A lone phenylalanine sits among lysines and arginines on a helical stretch of the target, a bacterial plasmid stabilization system protein. The binder facing it is an antibody Fv. All structures here are models, and every statement about binding is a prediction drawn from the modeled interface, not a measurement.

Target sequence: MAHSVFIPDCAKDDYREIRKYVNRKFGKAVRDSSDQQYKEILKDIGEFPYAGFVPEEAVKLGLQGIRERLVGQTRVIYEIGVRDVYVHMFVSTRRDFMTMLTDRLLKD

Starting Fv: VH: QVQLVQSGAEVKKPGASVKVSCKASGYNILDHSHHWVRQAPGQGLEWMGRITPLYGDTKYAPRLQDRVTMTRDTSTSTVYMELSSLRSEDTAVYYCAREEGGSFDYWGQGTTVTVSS VL: DVVMTQSPLSLPVTLGQPASISCKSSQSLLYSDGKNYFNWFQQRPGQSPRRLIYEASKRASGVPDRFSGSGSGTDFTLKISRVEAEDVGVYYCMQSYQLPLTFGQGTRLEIK

Computed backbone of the complex, before any changes:
């Protein structure tokens, strides 16, 4: 039974910045291929939300239901709800994920 | 100093395979896509495919996709192109090229592959 | 596939005179980011290709200012203001708008 995948504005902004970087660094043709990979992974997350890995950082912070999938060098961080998946962020594997997770999920 | 140095010339028989290497220096190969382009004697340039660091994504020219494989080894900063089931029409100079923003800013010196029956 | 058509295919030029090479694509290479995904390469006799122009009009590092690129969409031009002996070779256009990447047939520049 597929979960509905919800992508809030802050995660959409993450995606737009990554897309812009891919286009600038690797060109349009690579960015086109990357767009397709994201579409496929988000569909897969909705169909198989528990197939993602549990990030160590989420365990360390006591966060339940947090999973991740990879697209290229990008971590797709999501939370599994009863009937939906909430995509919290898209983050480069080269960034400090613990800081981003804390800032996005635990502040306020 | 960015440099791409390819492996030496190869002579092959029809039906064999060839694997050409392209050793990169002066940059991290995970920051760029790499392409392979070939040029038959007296002919123009033909794009064969690319390998990108975006989770091992490879794309090949439709005419070659059944016979070409591109790989990389980050520990040696080397990209590879393997072409199988060689035919005389595959006789060419094979070039690797580094991509920056949809353009090829550096090229290897070329590797001559001769397929003779 | 995007077809890239160069003209002329053979270009004999007197030393010191200008040269002009045309390349036309079968579809627009201008993307919504404002860039033309179009390139010019030079291949001197016995050498690998080298980049001359990217994004239709931007000169690559180390390329003399006598080379210039112009055009947008489907029609592109490479100009050499004064041909020098070292300019002998074959010139290729290439599109990087979509896969498969495709080249023009090449223009052979010779000094007559």
């Amino acid at each position: 039974m597929a979960h509905s995948v919800f992508i809030p504005d802050c995660a959409k902004d993450d995606y737009r910045e990554i897309r812009k970087y891919v286009n600038r660094k690797f060109g349009k043709a690579v960015r086109d291929s990357s767009d397709q990979q994201y579409k496929e992974i988000l569909k897969d997350i909705g169909e198989f939300p528990y197939a993602g890995f549990v990030p160590e950082e989420a365990v360390k912070l006591g966060l339940q239901g947090i999973r991740e999938r990879l697209v290229g060098q990008t971590r797709v961080i999501y939370e599994i709800g009863v009937r939906d998946v909430y995509v919290h962020m898209f983050v480069s594997t080269r960034r400090d994920f613990m800081t981003m997770l804390t800032d996005r999920l635990l502040k306020d | 100093q960015v440099q791409l140095v390819q492996s030496g010339a190869e002579v092959k028989k029809p039906g064999a395979s060839v694997k050409v290497s392209c050793k990169a220096s002066g940059y991290n190969i995970l920051d760029h896509s790499h392409h392979w382009v070939r040029q038959a004697p007296g002919q123009g340039l033909e794009w064969m495919g690319r390998i990108t660091p975006l989770y091992g994504d490879t794309k090949y020219a439709p005419r070659l996709q059944d016979r070409v494989t591109m790989t990389r080894d980050t520990s040696t900063s080397t990209v590879y192109m393997e072409l199988s089931s060689l035919r005389s029409e595959d006789t060419a100079v094979y070039y690797c090229a580094r991509e920056e923003g949809g353009s090829f800013d550096y090229w290897g010196q070329g590797t001559t592959v001769t397929v003779s029956s | 596939d995007v077809v890239m058509t160069q003209s002329p295919l053979s270009l004999p030029v007197t030393l010191g005179q200008p040269a002009s090479i045309s390349c036309k694509s079968s579809q627009s290479l201008l993307y919504s980011d404002g860039k033309n995904y179009f390139n010019w390469f030079q291949q001197r006799p016995g050498q690998s290709p080298r980049r001359l122009i990217y994004e239709a009009s931007k000169r690559a590092s180390g390329v003399p200012d006598r080379f210039s690129g112009s055009g947008s969409g489907t029609d592109f031009t490479l100009k050499i203001s004064r041909v020098e002996a070292e300019d002998v070779g074959v010139y290729y256009c290439m599109q990087s708008y979509q896969l498969p990447l495709t080249f023009g047939q090449g223009t052979r520049l010779e000094i007559k």

Numbering runs sequentially along each chain. Antibody residues are marked heavy-chain or light-chain, and unmarked residues belong to the target. Each round is compared with the parent sequence, the best design up to that point.

The first round makes heavy-chain Leu54→Met + Gly101→Asp. The CDR-H2 leucine rests against Val22, and the CDR-H3 glycine shares a backbone hydrogen bond with Lys25. Predicted affinity is higher, and both changes are kept. In a shifted pose, methionine meets Phe26, Gln73 and Arg94, while aspartate forms a backbone hydrogen bond and a salt bridge with Arg24. Flexible packing and charge pairing may both contribute.

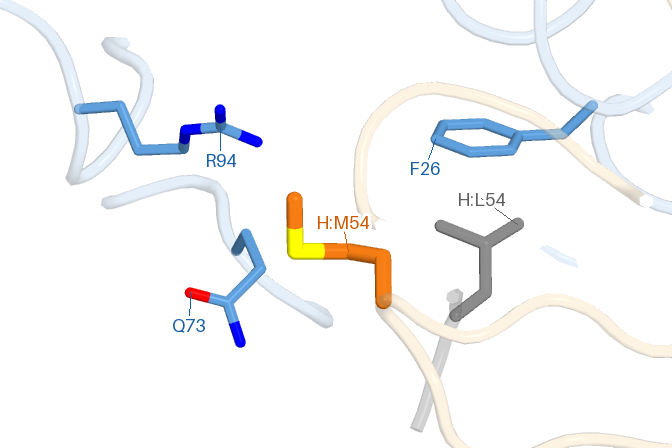
Heavy-chain Leu54→Met near Phe26, Gln73 and Arg94, with the old binder overlaid on the new pose (old side chain gray, new orange, target blue). Here and below, any dashes link polar atoms that lie close in one sampled model; the text counts only contacts that most of the models share.

Next comes heavy-chain Gly102→Asn, at a CDR-H3 position that only grazes Arg24. The variant ranks better and becomes the parent sequence. Asparagine hydrogen-bonds to Asn23 and to the backbones of Asn23 and Lys28, and lies against Gly27 and Lys28. Its amide probably satisfies polar groups that glycine cannot reach.

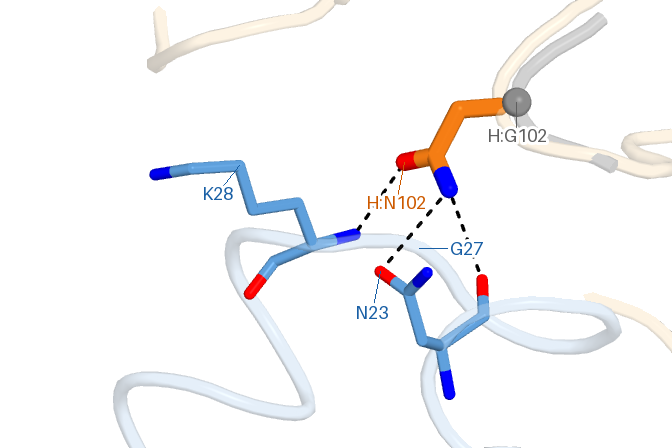
Heavy-chain Gly102→Asn beside Asn23, Gly27 and Lys28.

Heavy-chain His32→Ala shortens a CDR-H1 residue that leans on Lys25. Predicted binding is about the same, and the parent sequence stays. Alanine only brushes Lys25 and Phe26, suggesting that the ring's packing adds little.

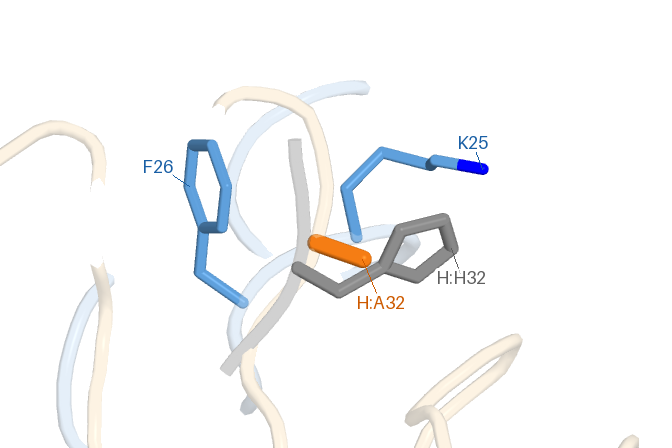
Heavy-chain His32→Ala beside Lys25 and Phe26.

Round four makes heavy-chain Ser33→Lys + Tyr55→Met. The CDR-H1 serine touches Phe26 and hydrogen-bonds to the Lys25 and Phe26 backbones, while the CDR-H2 tyrosine contacts Val22, Phe26, Val30 and Gly72. The pair ranks far worse. No reliable pose emerges, though a long, positive lysine plausibly fits poorly against this basic stretch.

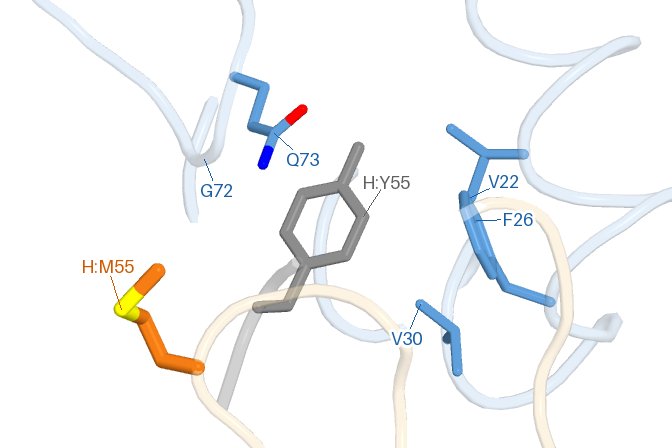
Heavy-chain Tyr55→Met, overlaid on the parent pose near Val22, Phe26, Val30 and Gly72.

Heavy-chain Ser33→Val + Asp101→Gln alters the same serine and the aspartate that lies against Arg24, bonded backbone to backbone. Predicted affinity is much lower. The complex cannot be modeled with confidence, and this round alone cannot separate the two changes.

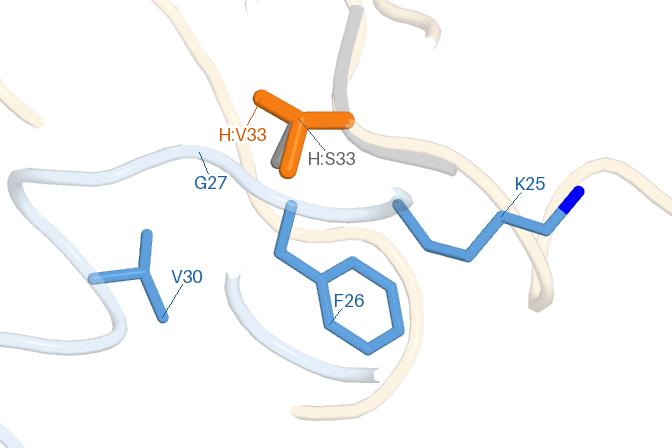
Heavy-chain Ser33→Val, overlaid on the parent pose near Lys25, Phe26, Gly27 and Val30.

With heavy-chain Met54→Leu + Glu100→Leu, the methionine touching Phe26, Gln73 and Arg94 reverts, and a CDR-H3 glutamate salt-bridged to Lys25 becomes nonpolar. Predicted binding is far weaker. The pose is uncertain, but since the starting design accommodates heavy-chain Leu54, the lost charge is the likelier cause.

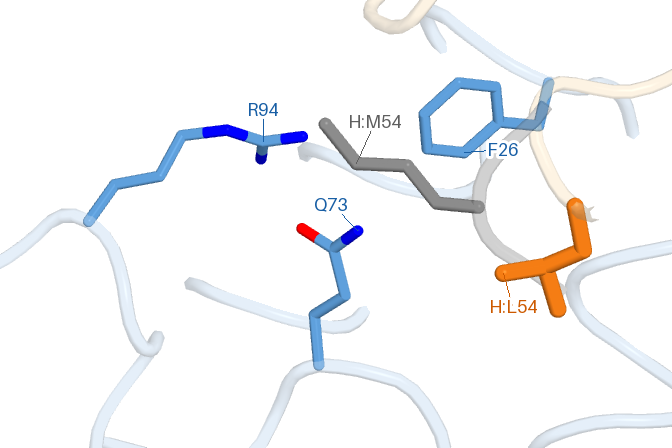
Heavy-chain Met54→Leu beside Phe26, Gln73 and Arg94.

Heavy-chain Glu99→Gln neutralizes a CDR-H3 residue that hydrogen-bonds to the Gly27 backbone. The change is predicted to destabilize the complex. Glutamine bonds to the Phe26 backbone instead and contacts Lys25 and Phe26, which apparently does not make up for the original bond and negative charge.

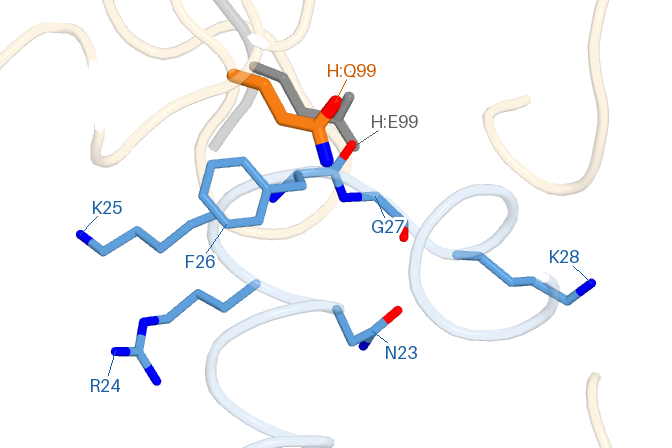
Heavy-chain Glu99→Gln beside the stretch from Asn23 to Lys28.

Round eight makes heavy-chain Ser33→Val alone, at the serine bonded to the Lys25 and Phe26 backbones. It ranks far worse, so valine could by itself account for round five. There is no dependable pose, but a branched side chain without a hydroxyl may crowd the target backbone and forfeit a hydrogen bond.

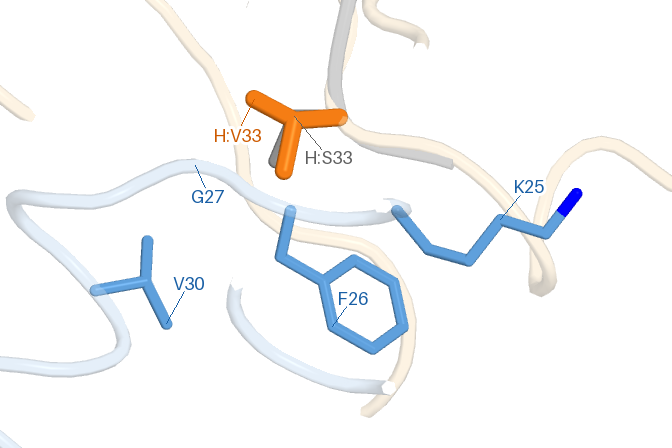
Heavy-chain Ser33→Val, superposed on the parent pose by Lys25, Phe26, Gly27 and Val30.

Heavy-chain Asp31→Ser + light-chain Tyr37→Lys involves both chains. The CDR-H1 aspartate pairs with Arg94, and the CDR-L1 tyrosine hydrogen-bonds to Asn23 and touches Lys28. Predicted affinity is much lower. The new contacts are uncertain, although removing an acid and adding a base probably both work against a positive surface.

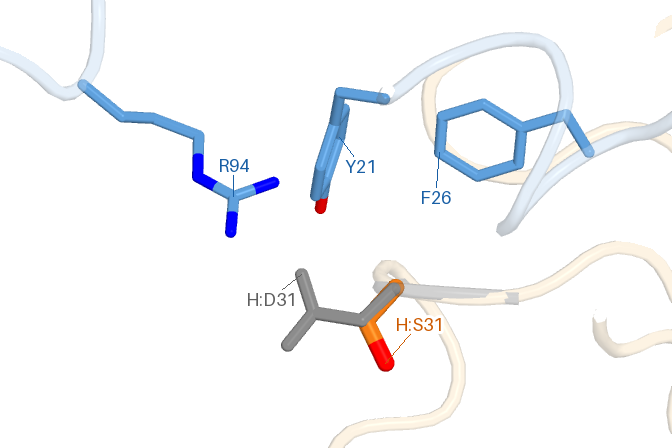
Heavy-chain Asp31→Ser, overlaid on the parent pose near Tyr21, Phe26 and Arg94.

Heavy-chain Asp31→Trp exchanges that same partner of Arg94 for a large aromatic residue. Predicted binding is far weaker. The model finds no trustworthy placement, perhaps because of the missing salt bridge, the added bulk, or both.

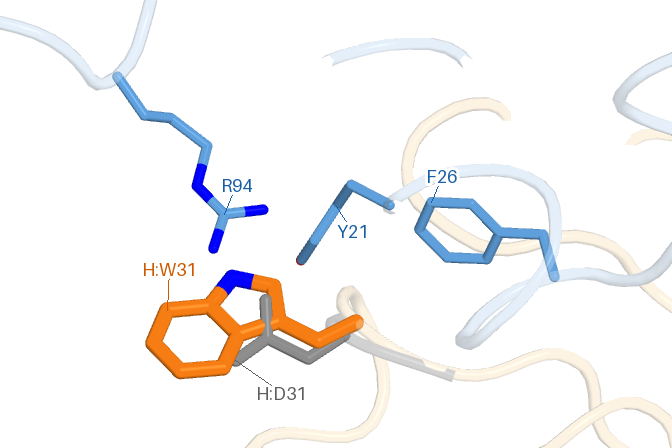
Heavy-chain Asp31→Trp, overlaid on the parent pose near Tyr21, Phe26 and Arg94.

In CDR-H2, heavy-chain Pro53→Leu replaces a proline resting on Phe26. The variant ranks far worse. No reliable contacts are available to explain this, but proline's compact, rigid ring may shape the loop against the phenylalanine.

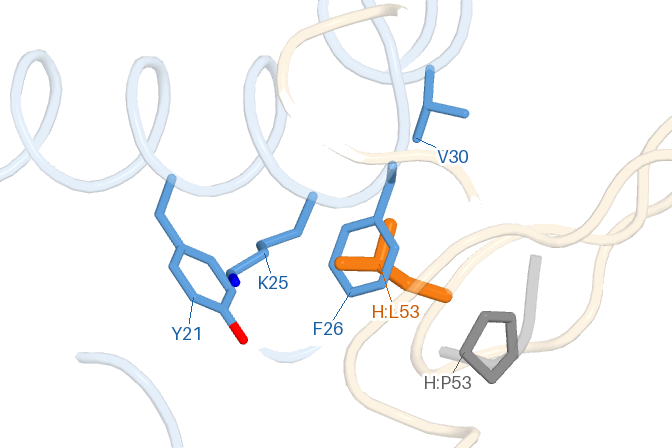
Heavy-chain Pro53→Leu, overlaid on the parent pose near Tyr21, Lys25, Phe26 and Val30.

Light-chain Tyr31→Asp replaces a CDR-L1 ring lying against Lys28. The change is predicted to stabilize the complex and joins the parent sequence. Aspartate keeps that contact and forms salt bridges with Lys28 and Arg31, while light-chain Tyr37 gains a hydrogen bond to Arg31. Charge pairing seems to outweigh the heavy-chain contacts lost at Val22 and Val30.

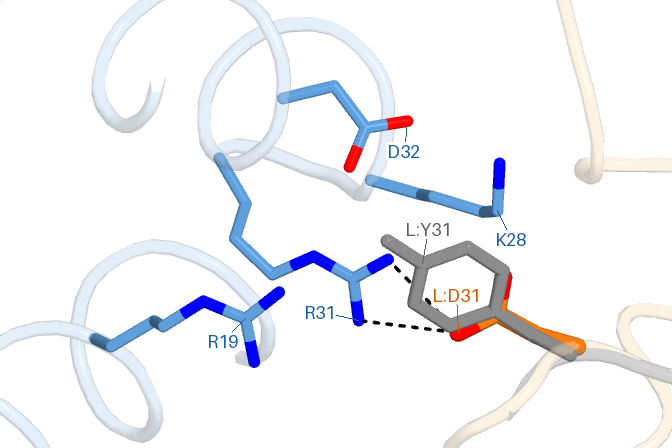
Light-chain Tyr31→Asp beside Arg19, Lys28, Arg31 and Asp32.

Heavy-chain Asp31→Leu revisits the aspartate paired with Arg94, which now also hydrogen-bonds to Tyr21. Predicted affinity is far lower, and the pose is unresolved. Leucine is much closer to aspartate in size than tryptophan is, so lost polar contacts look a better explanation than bulk.

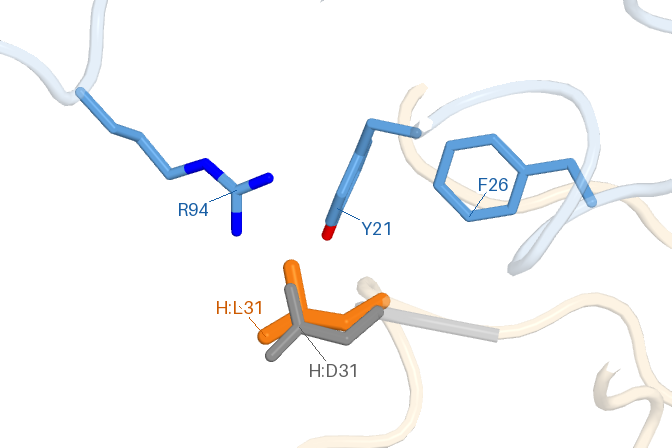
Heavy-chain Asp31→Leu, overlaid on the parent pose near Tyr21, Phe26 and Arg94.

Heavy-chain His32→Leu + Ser33→Glu alters the histidine on Lys25 and the serine against the Lys25 and Phe26 backbones. The pair ranks far worse and yields no credible pose. Earlier single changes point to the serine, where even an acid may be too large, although leucine is not tested alone.

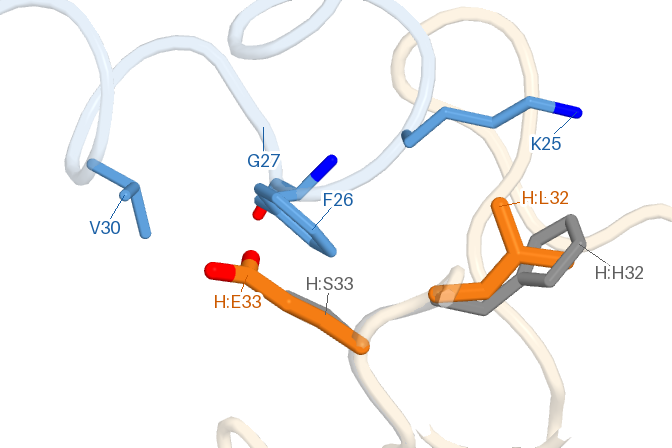
Heavy-chain His32→Leu + Ser33→Glu, overlaid on the parent pose near Lys25, Phe26, Gly27 and Val30.

Heavy-chain Glu100→His replaces a glutamate that now forms salt bridges with both Arg24 and Lys25. Predicted binding is much weaker. Histidine still touches both and hydrogen-bonds to Arg24, but the bridges are gone, which suggests that this position depends on charge.

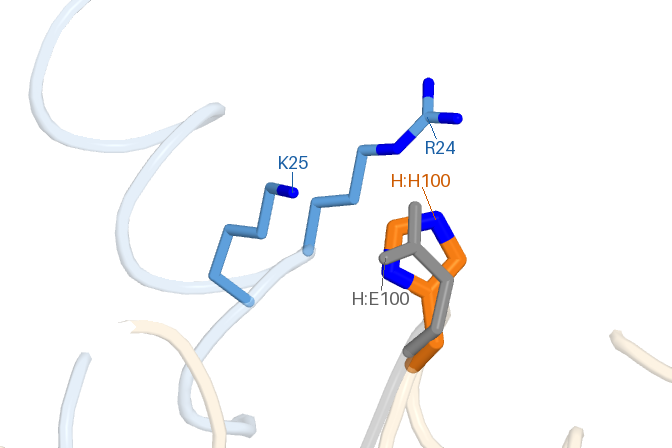
Heavy-chain Glu100→His beside Arg24 and Lys25.

Round sixteen combines heavy-chain Ser33→Met + light-chain Tyr37→Gly. The serine bonds to the Lys25 and Phe26 backbones, while the tyrosine bonds to Asn23 and Arg31 and touches Lys28. Together the changes are predicted to destabilize the complex greatly. Without a reliable pose, crowding by methionine and loss of the tyrosine's contacts both remain plausible.

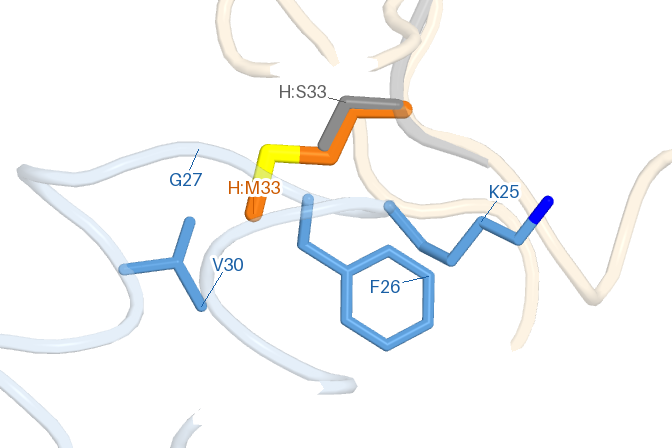
Heavy-chain Ser33→Met, overlaid on the parent pose near Lys25, Phe26, Gly27 and Val30.

Heavy-chain Tyr55→Lys + light-chain Tyr97→Leu replaces two tyrosines. The first touches Gly72, and the second, in CDR-L3, lies against Lys28 and bonds to it through its own backbone. Predicted affinity is far lower. The geometry is uncertain, and either the added positive charge or poorer packing around Lys28 could be responsible.

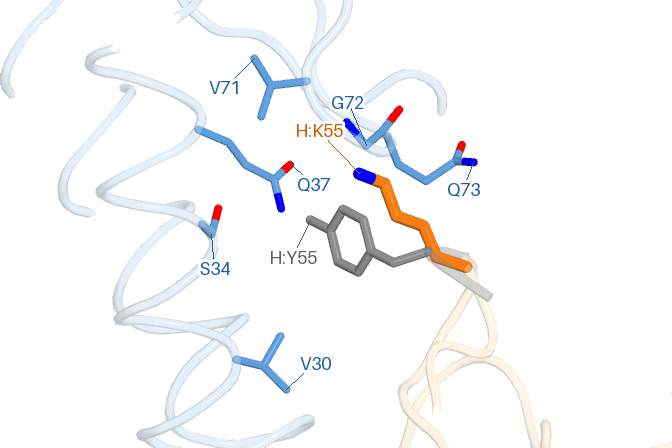
Heavy-chain Tyr55→Lys, overlaid on the parent pose near Val30, Val71, Gly72 and Gln73.

Heavy-chain Leu30→Ile + Tyr55→Pro alters a CDR-H1 leucine that skims Phe26 and the tyrosine on Gly72. The variant ranks about the same, and the parent sequence is retained. Isoleucine scarcely reaches Phe26 and Arg94, and proline makes no lasting contact, so the tyrosine ring appears dispensable.

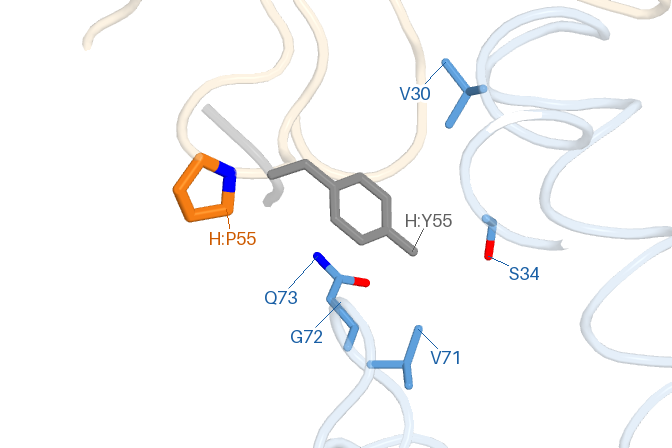
Heavy-chain Tyr55→Pro beside Val30, Val71, Gly72 and Gln73.

The best design overall comes from round twelve and carries heavy-chain Leu54→Met + Gly101→Asp + Gly102→Asn with light-chain Tyr31→Asp. It ranks far better than the start, and its interface is modeled with moderate confidence.

Final Fv: VH: QVQLVQSGAEVKKPGASVKVSCKASGYNILDHSHHWVRQAPGQGLEWMGRITPMYGDTKYAPRLQDRVTMTRDTSTSTVYMELSSLRSEDTAVYYCAREEDNSFDYWGQGTTVTVSS VL: DVVMTQSPLSLPVTLGQPASISCKSSQSLLDSDGKNYFNWFQQRPGQSPRRLIYEASKRASGVPDRFSGSGSGTDFTLKISRVEAEDVGVYYCMQSYQLPLTFGQGTRLEIK

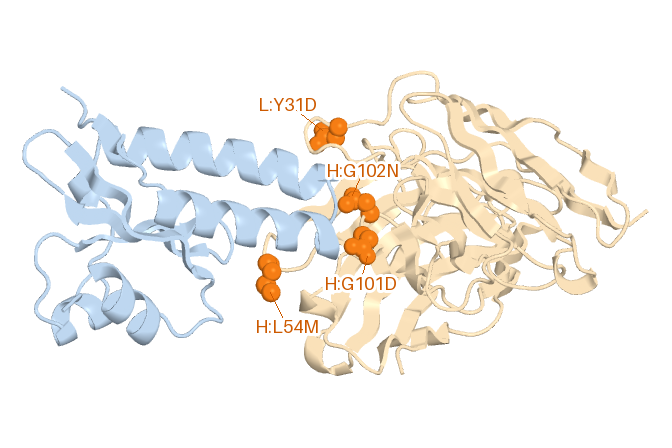
The final complex, with the target pale blue, the binder pale orange and side chains that differ from the start as orange spheres.

Against this target, the predictions favor acids placed opposite basic residues: heavy-chain Asp31 at Arg94, heavy-chain Glu100 at Arg24 and Lys25, and light-chain Asp31 at Lys28 and Arg31. They also favor hydrogen bonds to the target backbone from Asn23 to Lys28, supplied by a small heavy-chain Ser33, an acidic heavy-chain Glu99 and the amide-bearing heavy-chain Asn102. Compact heavy-chain Pro53 is preferred over leucine against Phe26. Heavy-chain Met54 and Asp101 and light-chain Tyr37 and Tyr97 are reasonable to keep, though the evidence for them comes only from paired changes.

Heavy-chain positions 30, 32 and 55 tolerate at least some substitution. The predictions argue against neutralizing the salt-bridging acids or enlarging heavy-chain Ser33 and, more tentatively, against adding lysines opposite an already positive surface.